The target is an HTH cro/C1-type domain-containing protein from Bacillaceae.

Target sequence: MEDIIYIEIGKLIKKTRLLRNLTQQELSESINITRASIANIERGSQKISLYTLYQVAESLDVSPKSLLPEVEVLTKSQKNLNTDLDNLKERLTLKELEWVYQIKKKTENEGGLKDENKKEDRTES

Starting binder sequence: SNEKKKEIKELKEIRKELIKVDDELYEKLADKNISEKEKEEIIEKSDFVDYILTLIRFLIKEIKAEL

Predicted structure:
């Protein structure tokens, strides 16, 4: 599947950028594209052009080849994606779609929401 | 059908919310004062959100193909 290639390229770009201790903003400025474009490229939702791939490689001081996945990685990633997508579709054949709403954090059955992801406020004394 | 169009609309709204979460995580990573442990935790959350966004994108594509 063509999309898996760009997903894996995006992962390699993200990993390499983080190893170089660069933010998305810093990388985007070095090659004159938006931070949002870097985010979409790293997610694999925007298909990076060969030109932009070479610009990224130059900015990260790596060979463009190091930003290309091996075929074995693509095969494994495609298999894992298919499995996870099948599991998600099984839940969506259920009438309630509760799994999707949990991701959105719009579930209605919480009488007292505990926001643990924000500041971990156990310090109310 | 209208049911499939409703499903697509709901998935697109989830995608919008997750993109906002992802942008917040990227803003946290731009803070040079965070510890390496905090950075690793944020990266893990970012990788998870990116993967869920990928699954949603493919699911929308599959539902559209059924229309």
């Amino acid at each position: 599947m063509e999309d898996i290639i760009y997903i894996e390229i995006g992962k390699l770009i993200k990993k390499t950028r983080l190893l170089r201790n660069l933010t998305q903003q810093e990388l985007s400025e070095s090659i004159n594209i938006t931070r949002a474009s870097i985010a979409n490229i790293e997610r694999g939702s925007q298909k990076i052009s060969l030109y932009t791939l070479y610009q990224v490689a130059e900015s990260l001081d790596v060979s463009p080849k190091s930003l290309l996945p091996e075929v074995e990685v693509l095969t494994k990633s495609q298999k894992n994606l298919n499995t996870d997508l099948d599991n998600l579709k099984e839940r969506l054949t259920l009438k309630e779609l509760e799994w999707v709403y949990q991701i959105k954090k719009k579930t209605e059955n919480e009488g007292g929401l505990k926001d643990e992801n924000k500041k971990e406020d156990r310090t109310e004394s | 059908s209208n049911e499939k169009k409703k499903e697509i609309k709901e998935l697109k709204e989830i995608r919008k919310e997750l993109i906002k979460v992802d942008d917040e995580l990227y803003e946290k990573l731009a803070d040079k004062n965070i510890s390496e442990k905090e950075k690793e935790e944020i990266i893990e959350k970012s990788d998870f959100v990116d993967y869920i966004l990928t699954l949603i994108r493919f699911l929308i594509k599959e539902i559209k193909a059924e229309l």

None of these binders was made or assayed, so every structure and binding effect described here is a prediction.

## Mutant 1: K45→W and L59→W

With K45→W and L59→W in the binder's second helix, predicted affinity rises. K45 has no stable partner, whereas W45 rests against target I103 and K106. W59 keeps the leucine's contacts with target L88, K89 and L92 and also reaches L85. The larger rings plausibly bury more nonpolar surface, though their contributions cannot be separated here. This becomes the working design.

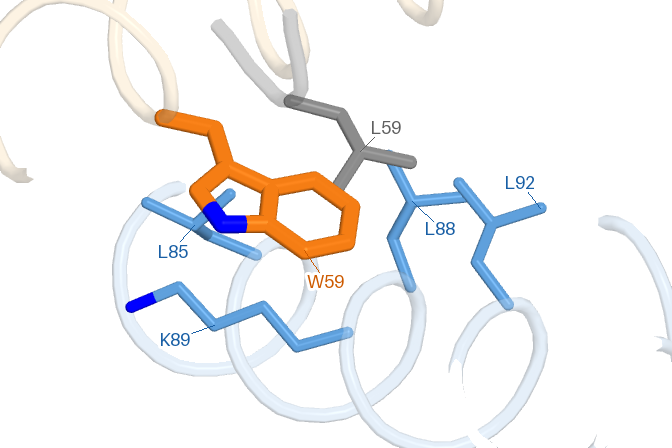
L59→W beside target L85, L88, K89 and L92, with the old side chain gray, the new one orange and target residues blue. Here and below, any dashes link polar atoms that lie close in one sampled model; only those that persist from model to model count as bonds in the text.

## Mutant 2: L25→A and E44→R

Combining L25→A in helix 1 with E44→R in helix 2 underperforms in silico. Alanine loses the leucine's contact with target T107, while neither residue at 44 engages the target steadily. Binder W45 gains a hydrogen bond to T107, but binder F48 leaves target W99. Lost packing may be the cost, and both mutations are dropped.

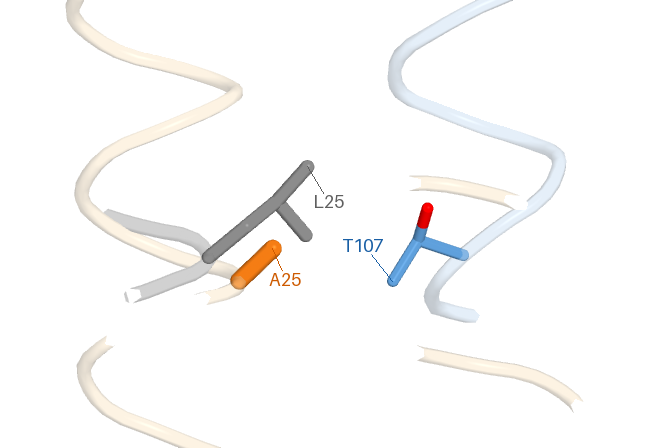
L25→A beside target T107.

## Mutant 3: E17→I

E17→I, in helix 1, leaves the ranking about the same. A salt bridge to target K104 gives way to nonpolar contact with target V100, apparently an even trade. The working design keeps E17.

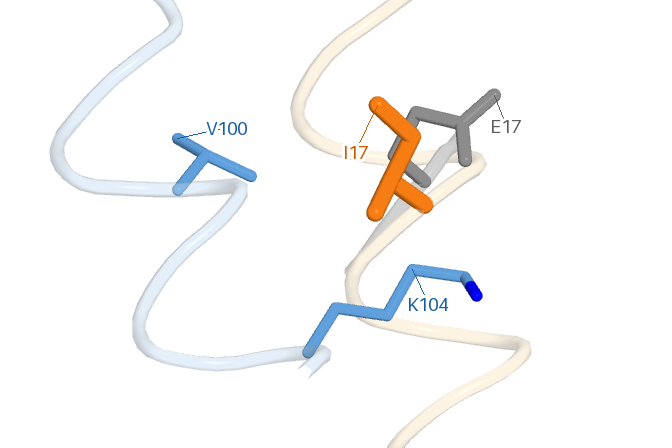
E17→I with target V100 and K104.

## Mutant 4: K28→R

Predicted binding is essentially unchanged by K28→R in helix 1. Lysine donates a hydrogen bond to the backbone of target T107, whereas arginine only grazes target E110, G111 and K114. That bond seems to matter little, and K28 stays.

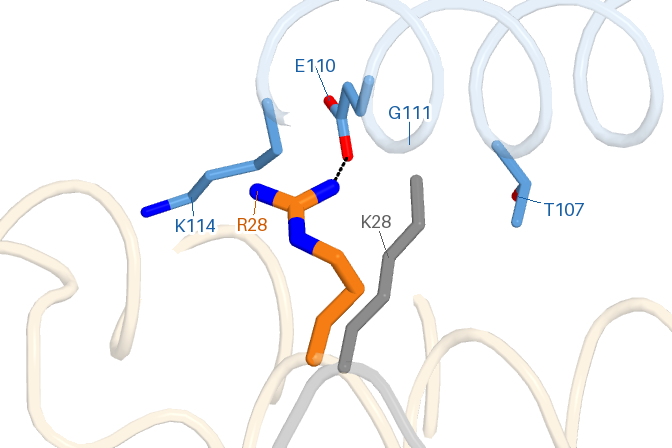
K28→R near target T107, E110, G111 and K114.

## Mutant 5: K39→L

The helix 2 mutation K39→L ranks lower. Leucine cannot replace the lysine's hydrogen bond to target N21 and finds no lasting contact of its own. A new contact between binder A30 and target T23 evidently fails to compensate, so K39 is retained.

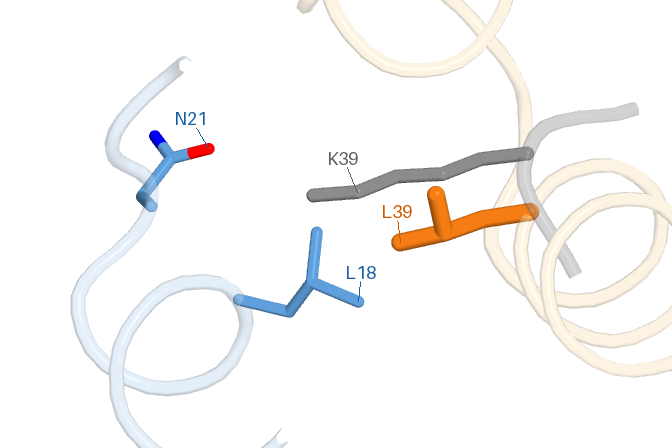
K39→L near target L18 and N21.

## Mutant 6: Y26→N

Y26→N, in helix 1, is superior by the score. Both side chains lie against target Q24, so the contacts do not explain the gain. A small amide may simply suit this polar neighbor better than a bulky ring does. N26 joins the working design.

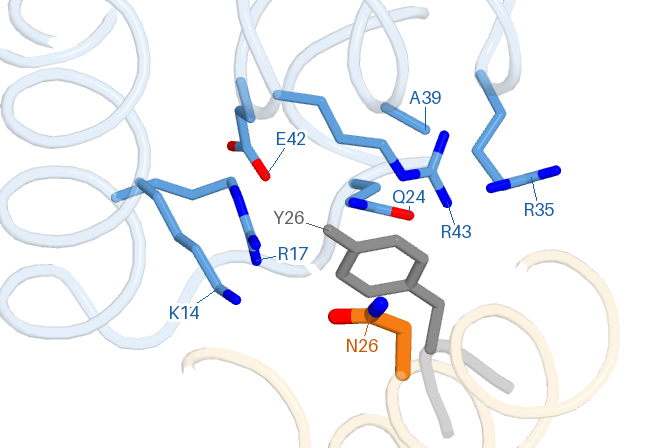
Y26→N among target K14, R17, Q24, R35, A39, E42 and R43.

## Mutant 7: S46→K and R57→A

When helix 2 receives S46→K and R57→A, predicted affinity falls sharply. S46 hydrogen-bonds to target K14, and R57 hydrogen-bonds to the backbone of target G44 while lying against S45. Neither replacement holds a contact. The binder shifts, losing the salt bridge from its D23 to target R35 and the contact from its N26 to target Q24. One or both original residues probably help fix its position, and both are kept.

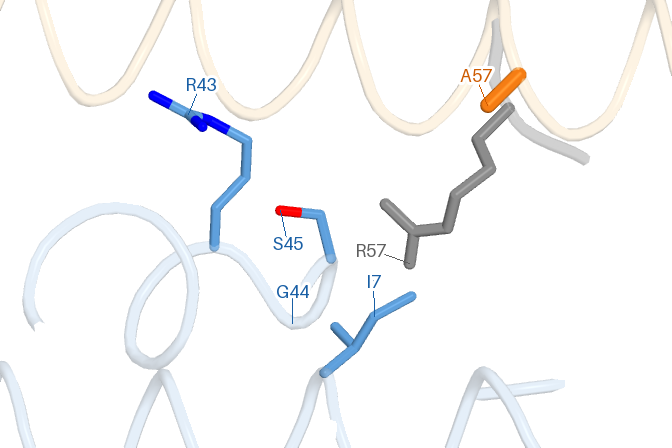
R57→A near target I7, R43, G44 and S45.

## Mutant 8: K32→R and I52→V

K32→R in the binder's loop and I52→V in helix 2 together rank about level with the working design. Arginine gives up a hydrogen bond to the backbone of target N21, and the shorter valine no longer reaches target W99. These contacts appear dispensable, but neither mutation is adopted.

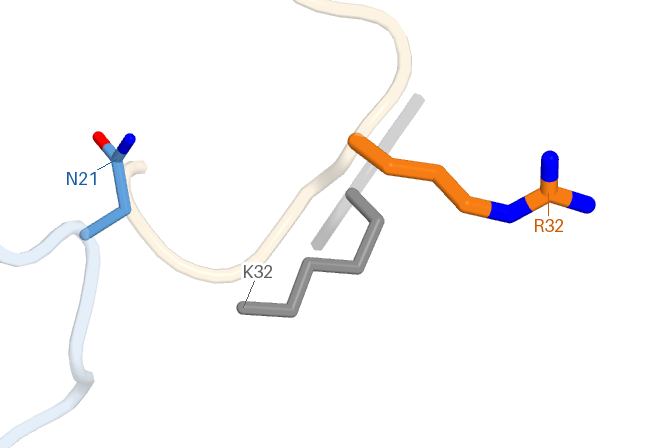
K32→R beside target N21.

## Mutant 9: V21→I and D47→E

Predicted binding is weaker with V21→I in helix 1 and D47→E in helix 2. Isoleucine loses the valine's contacts with target K104 and T107. Glutamate still touches target K14 but lacks the aspartate's salt bridge. One extra carbon can evidently disturb a fit, although either change could be responsible. Both are discarded.

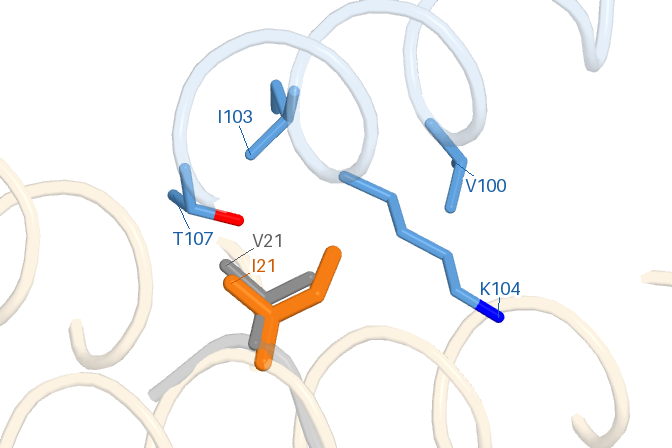
V21→I near target V100, I103, K104 and T107.

## Mutant 10: W45→R

W45→R, in helix 2, makes little difference to the score. In this model the tryptophan only brushes target I103, and arginine has no stable partner, while binder L18 picks up contact with I103. The working design keeps W45, though its ring seems to contribute little.

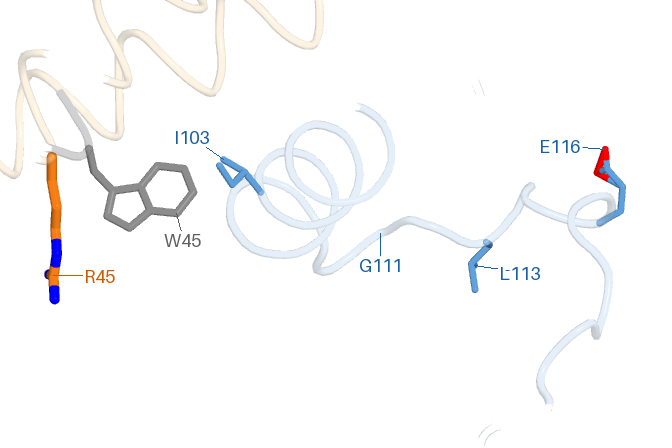
W45→R near target I103, G111, L113 and E116.

## Mutant 11: D47→F

The mutant carrying D47→F in helix 2 outperforms the working design in silico. The salt bridge to target K14 disappears, and the ring lies against target K14, K15 and L18. The backbone of binder S46 also gains a hydrogen bond to K14. Lysine has a long hydrocarbon stem beneath its charge, so these lysines and the leucine probably offer a nonpolar surface that phenylalanine covers better than an acid can. F47 is carried forward.

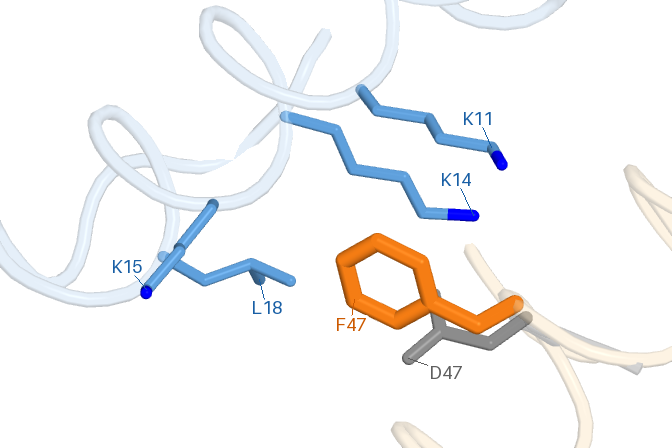
D47→F with target K11, K14, K15 and L18.

## Mutant 12: W45→E

With W45→E in helix 2, predicted affinity holds roughly steady. The tryptophan's packing against target I103 is replaced by glancing contacts with target I103, T107 and G111. W45 stays, but the position's tolerance of either charge suggests that W59 supplied more of the first mutant's gain.

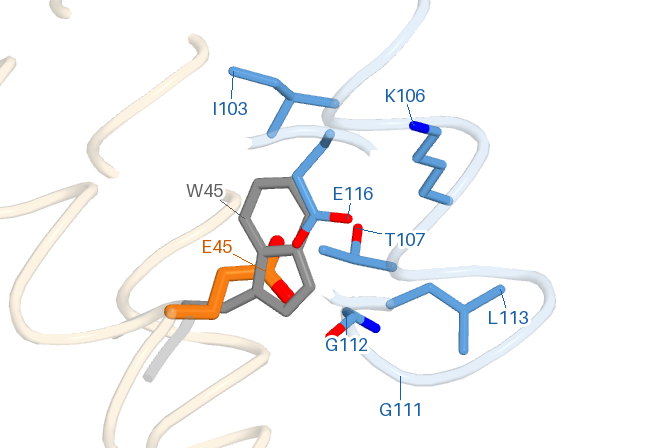
W45→E near target I103, K106, T107, G111, G112, L113 and E116.

## Mutant 13: F58→L and W59→Y

The helix 2 pair F58→L and W59→Y is neither superior nor inferior by the score. Leucine keeps contact with target D3 and L81 and exchanges I7 for L85. Tyrosine keeps target K89 and touches L92, but loses L85 and L88. Binder R57 gains a salt bridge to target D3. Gains and losses may cancel, and the working design is unchanged.

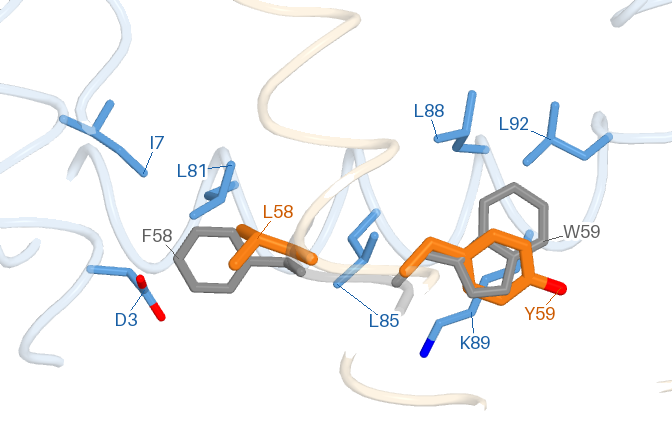
F58→L and W59→Y with target D3, I7, L81, L85, L88, K89 and L92.

## Mutant 14: D22→S and F58→L

Pairing D22→S in helix 1 with F58→L in helix 2 ranks higher. Serine holds target R43 through a hydrogen bond in place of a salt bridge. Leucine retains target D3 and L81 but loses I7, and binder R57 gains a salt bridge to D3 and a hydrogen bond to the backbone of target G44. The bridge appears in both L58 mutants, suggesting that the smaller neighbor gives R57 room. Neither mutation is tested alone, so the credit cannot be divided. Both enter the working design.

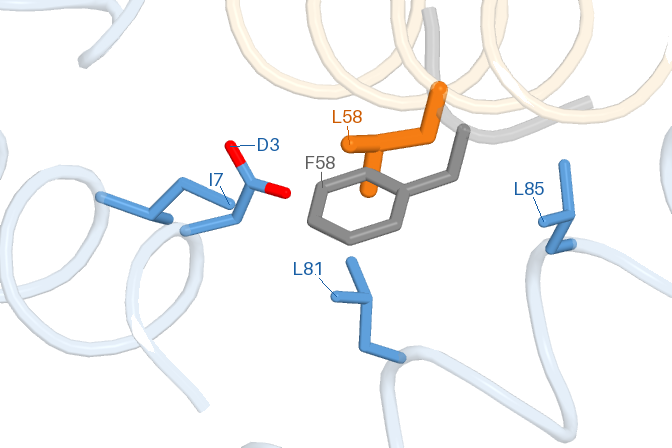
F58→L with target D3, I7, L81 and L85.

## Mutant 15: K16→R

K16→R, in helix 1, has no clear effect on predicted binding. The lysine's salt bridge to target E120 is lost without replacement. E120 lies in a loop near the target's C-terminus, where mobility may make the pairing worth little. K16 remains.

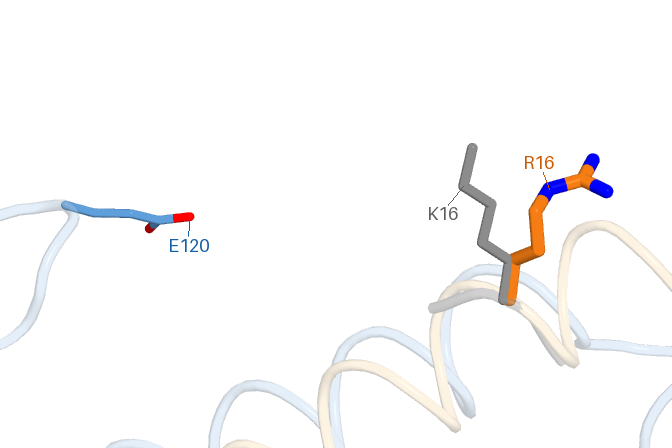
K16→R beside target E120.

## Mutant 16: E38→T and W45→E

E38→T and W45→E, both in helix 2, perform on a par with the working design in silico. Neither residue at 38 has a steady target contact. E45 loses the tryptophan's contact with target I103 but stays against K106 and forms a salt bridge with it. Position 45 again looks permissive, and neither mutation is kept.

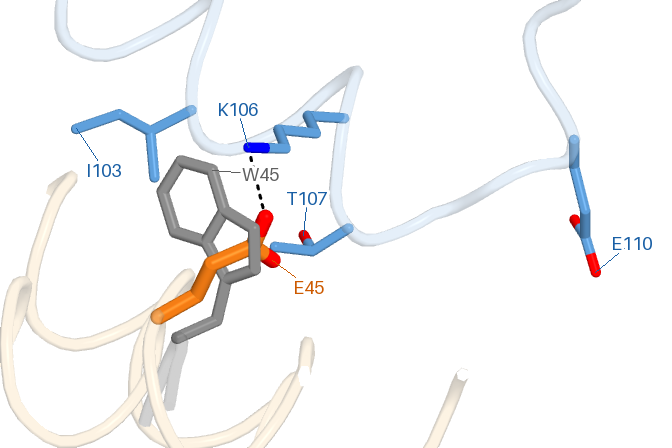
W45→E with target I103, K106, T107 and E110.

## Mutant 17: D50→T and T54→M

Predicted binding is much weaker after D50→T and T54→M in helix 2. T50 still touches target R43 but cannot make the aspartate's salt bridges to K14 and R43. M54 contacts target I7 and R43 but lacks the threonine's hydrogen bond to the R43 backbone. The backbone hydrogen bond from binder S46 to target K14 also disappears. Nonpolar contact seems a poor substitute for this polar network, though the two effects are not separated. Both mutations are rejected.

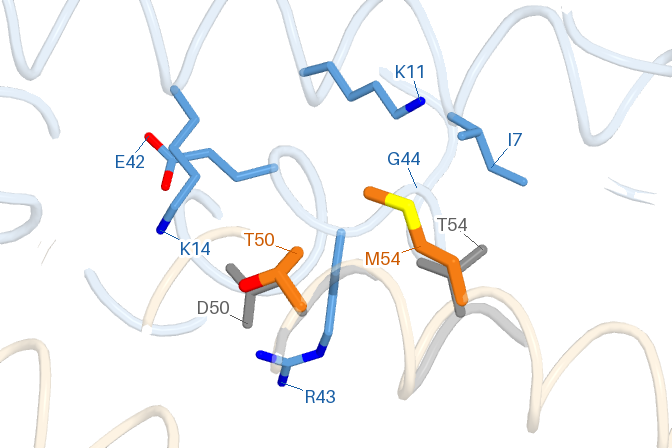
D50→T and T54→M among target I7, K11, K14, E42, R43 and G44.

## The resulting design

The best design is mutant 14, which carries D22→S, Y26→N, K45→W, D47→F, F58→L and L59→W. It ranks far higher than the starting binder, and its interface is predicted with confidence.

Final binder sequence: SNEKKKEIKELKEIRKELIKVSDELNEKLADKNISEKEKEEIIEWSFFVDYILTLIRLWIKEIKAEL

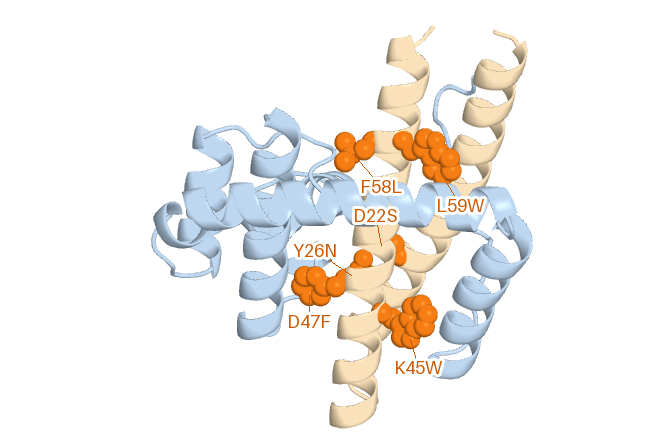
The final complex, with the target pale blue, the binder pale orange and side chains that differ from the start as orange spheres.

## What the target wants

The predictions favor a polar core along binder helix 2: an acid at 50 between target K14 and R43, small hydroxyl side chains at 46 and 54 for K14 and the R43 backbone, and arginine at 57 for target D3 and G44. The largest losses come from mutating these in pairs. Position 39 favors a hydrogen-bond donor for target N21.

Beside that core, the models favor an aromatic ring at binder 47, over target K14, K15 and L18. They also support leucine at 58 and a large ring at 59, which together with binder L55 cover the target's L81, L85, L88 and L92. In binder helix 1, small polar residues suit 22 and 26, facing target R43 and Q24, while V21 and L25 are best kept against target T107.

Binder positions 16, 17, 28 and 45 tolerate the changes tried, with no predicted benefit. The changes to avoid are those that strip the polar core of its salt bridges and hydrogen bonds, put leucine at 39, or sacrifice helix 1's packing against target T107.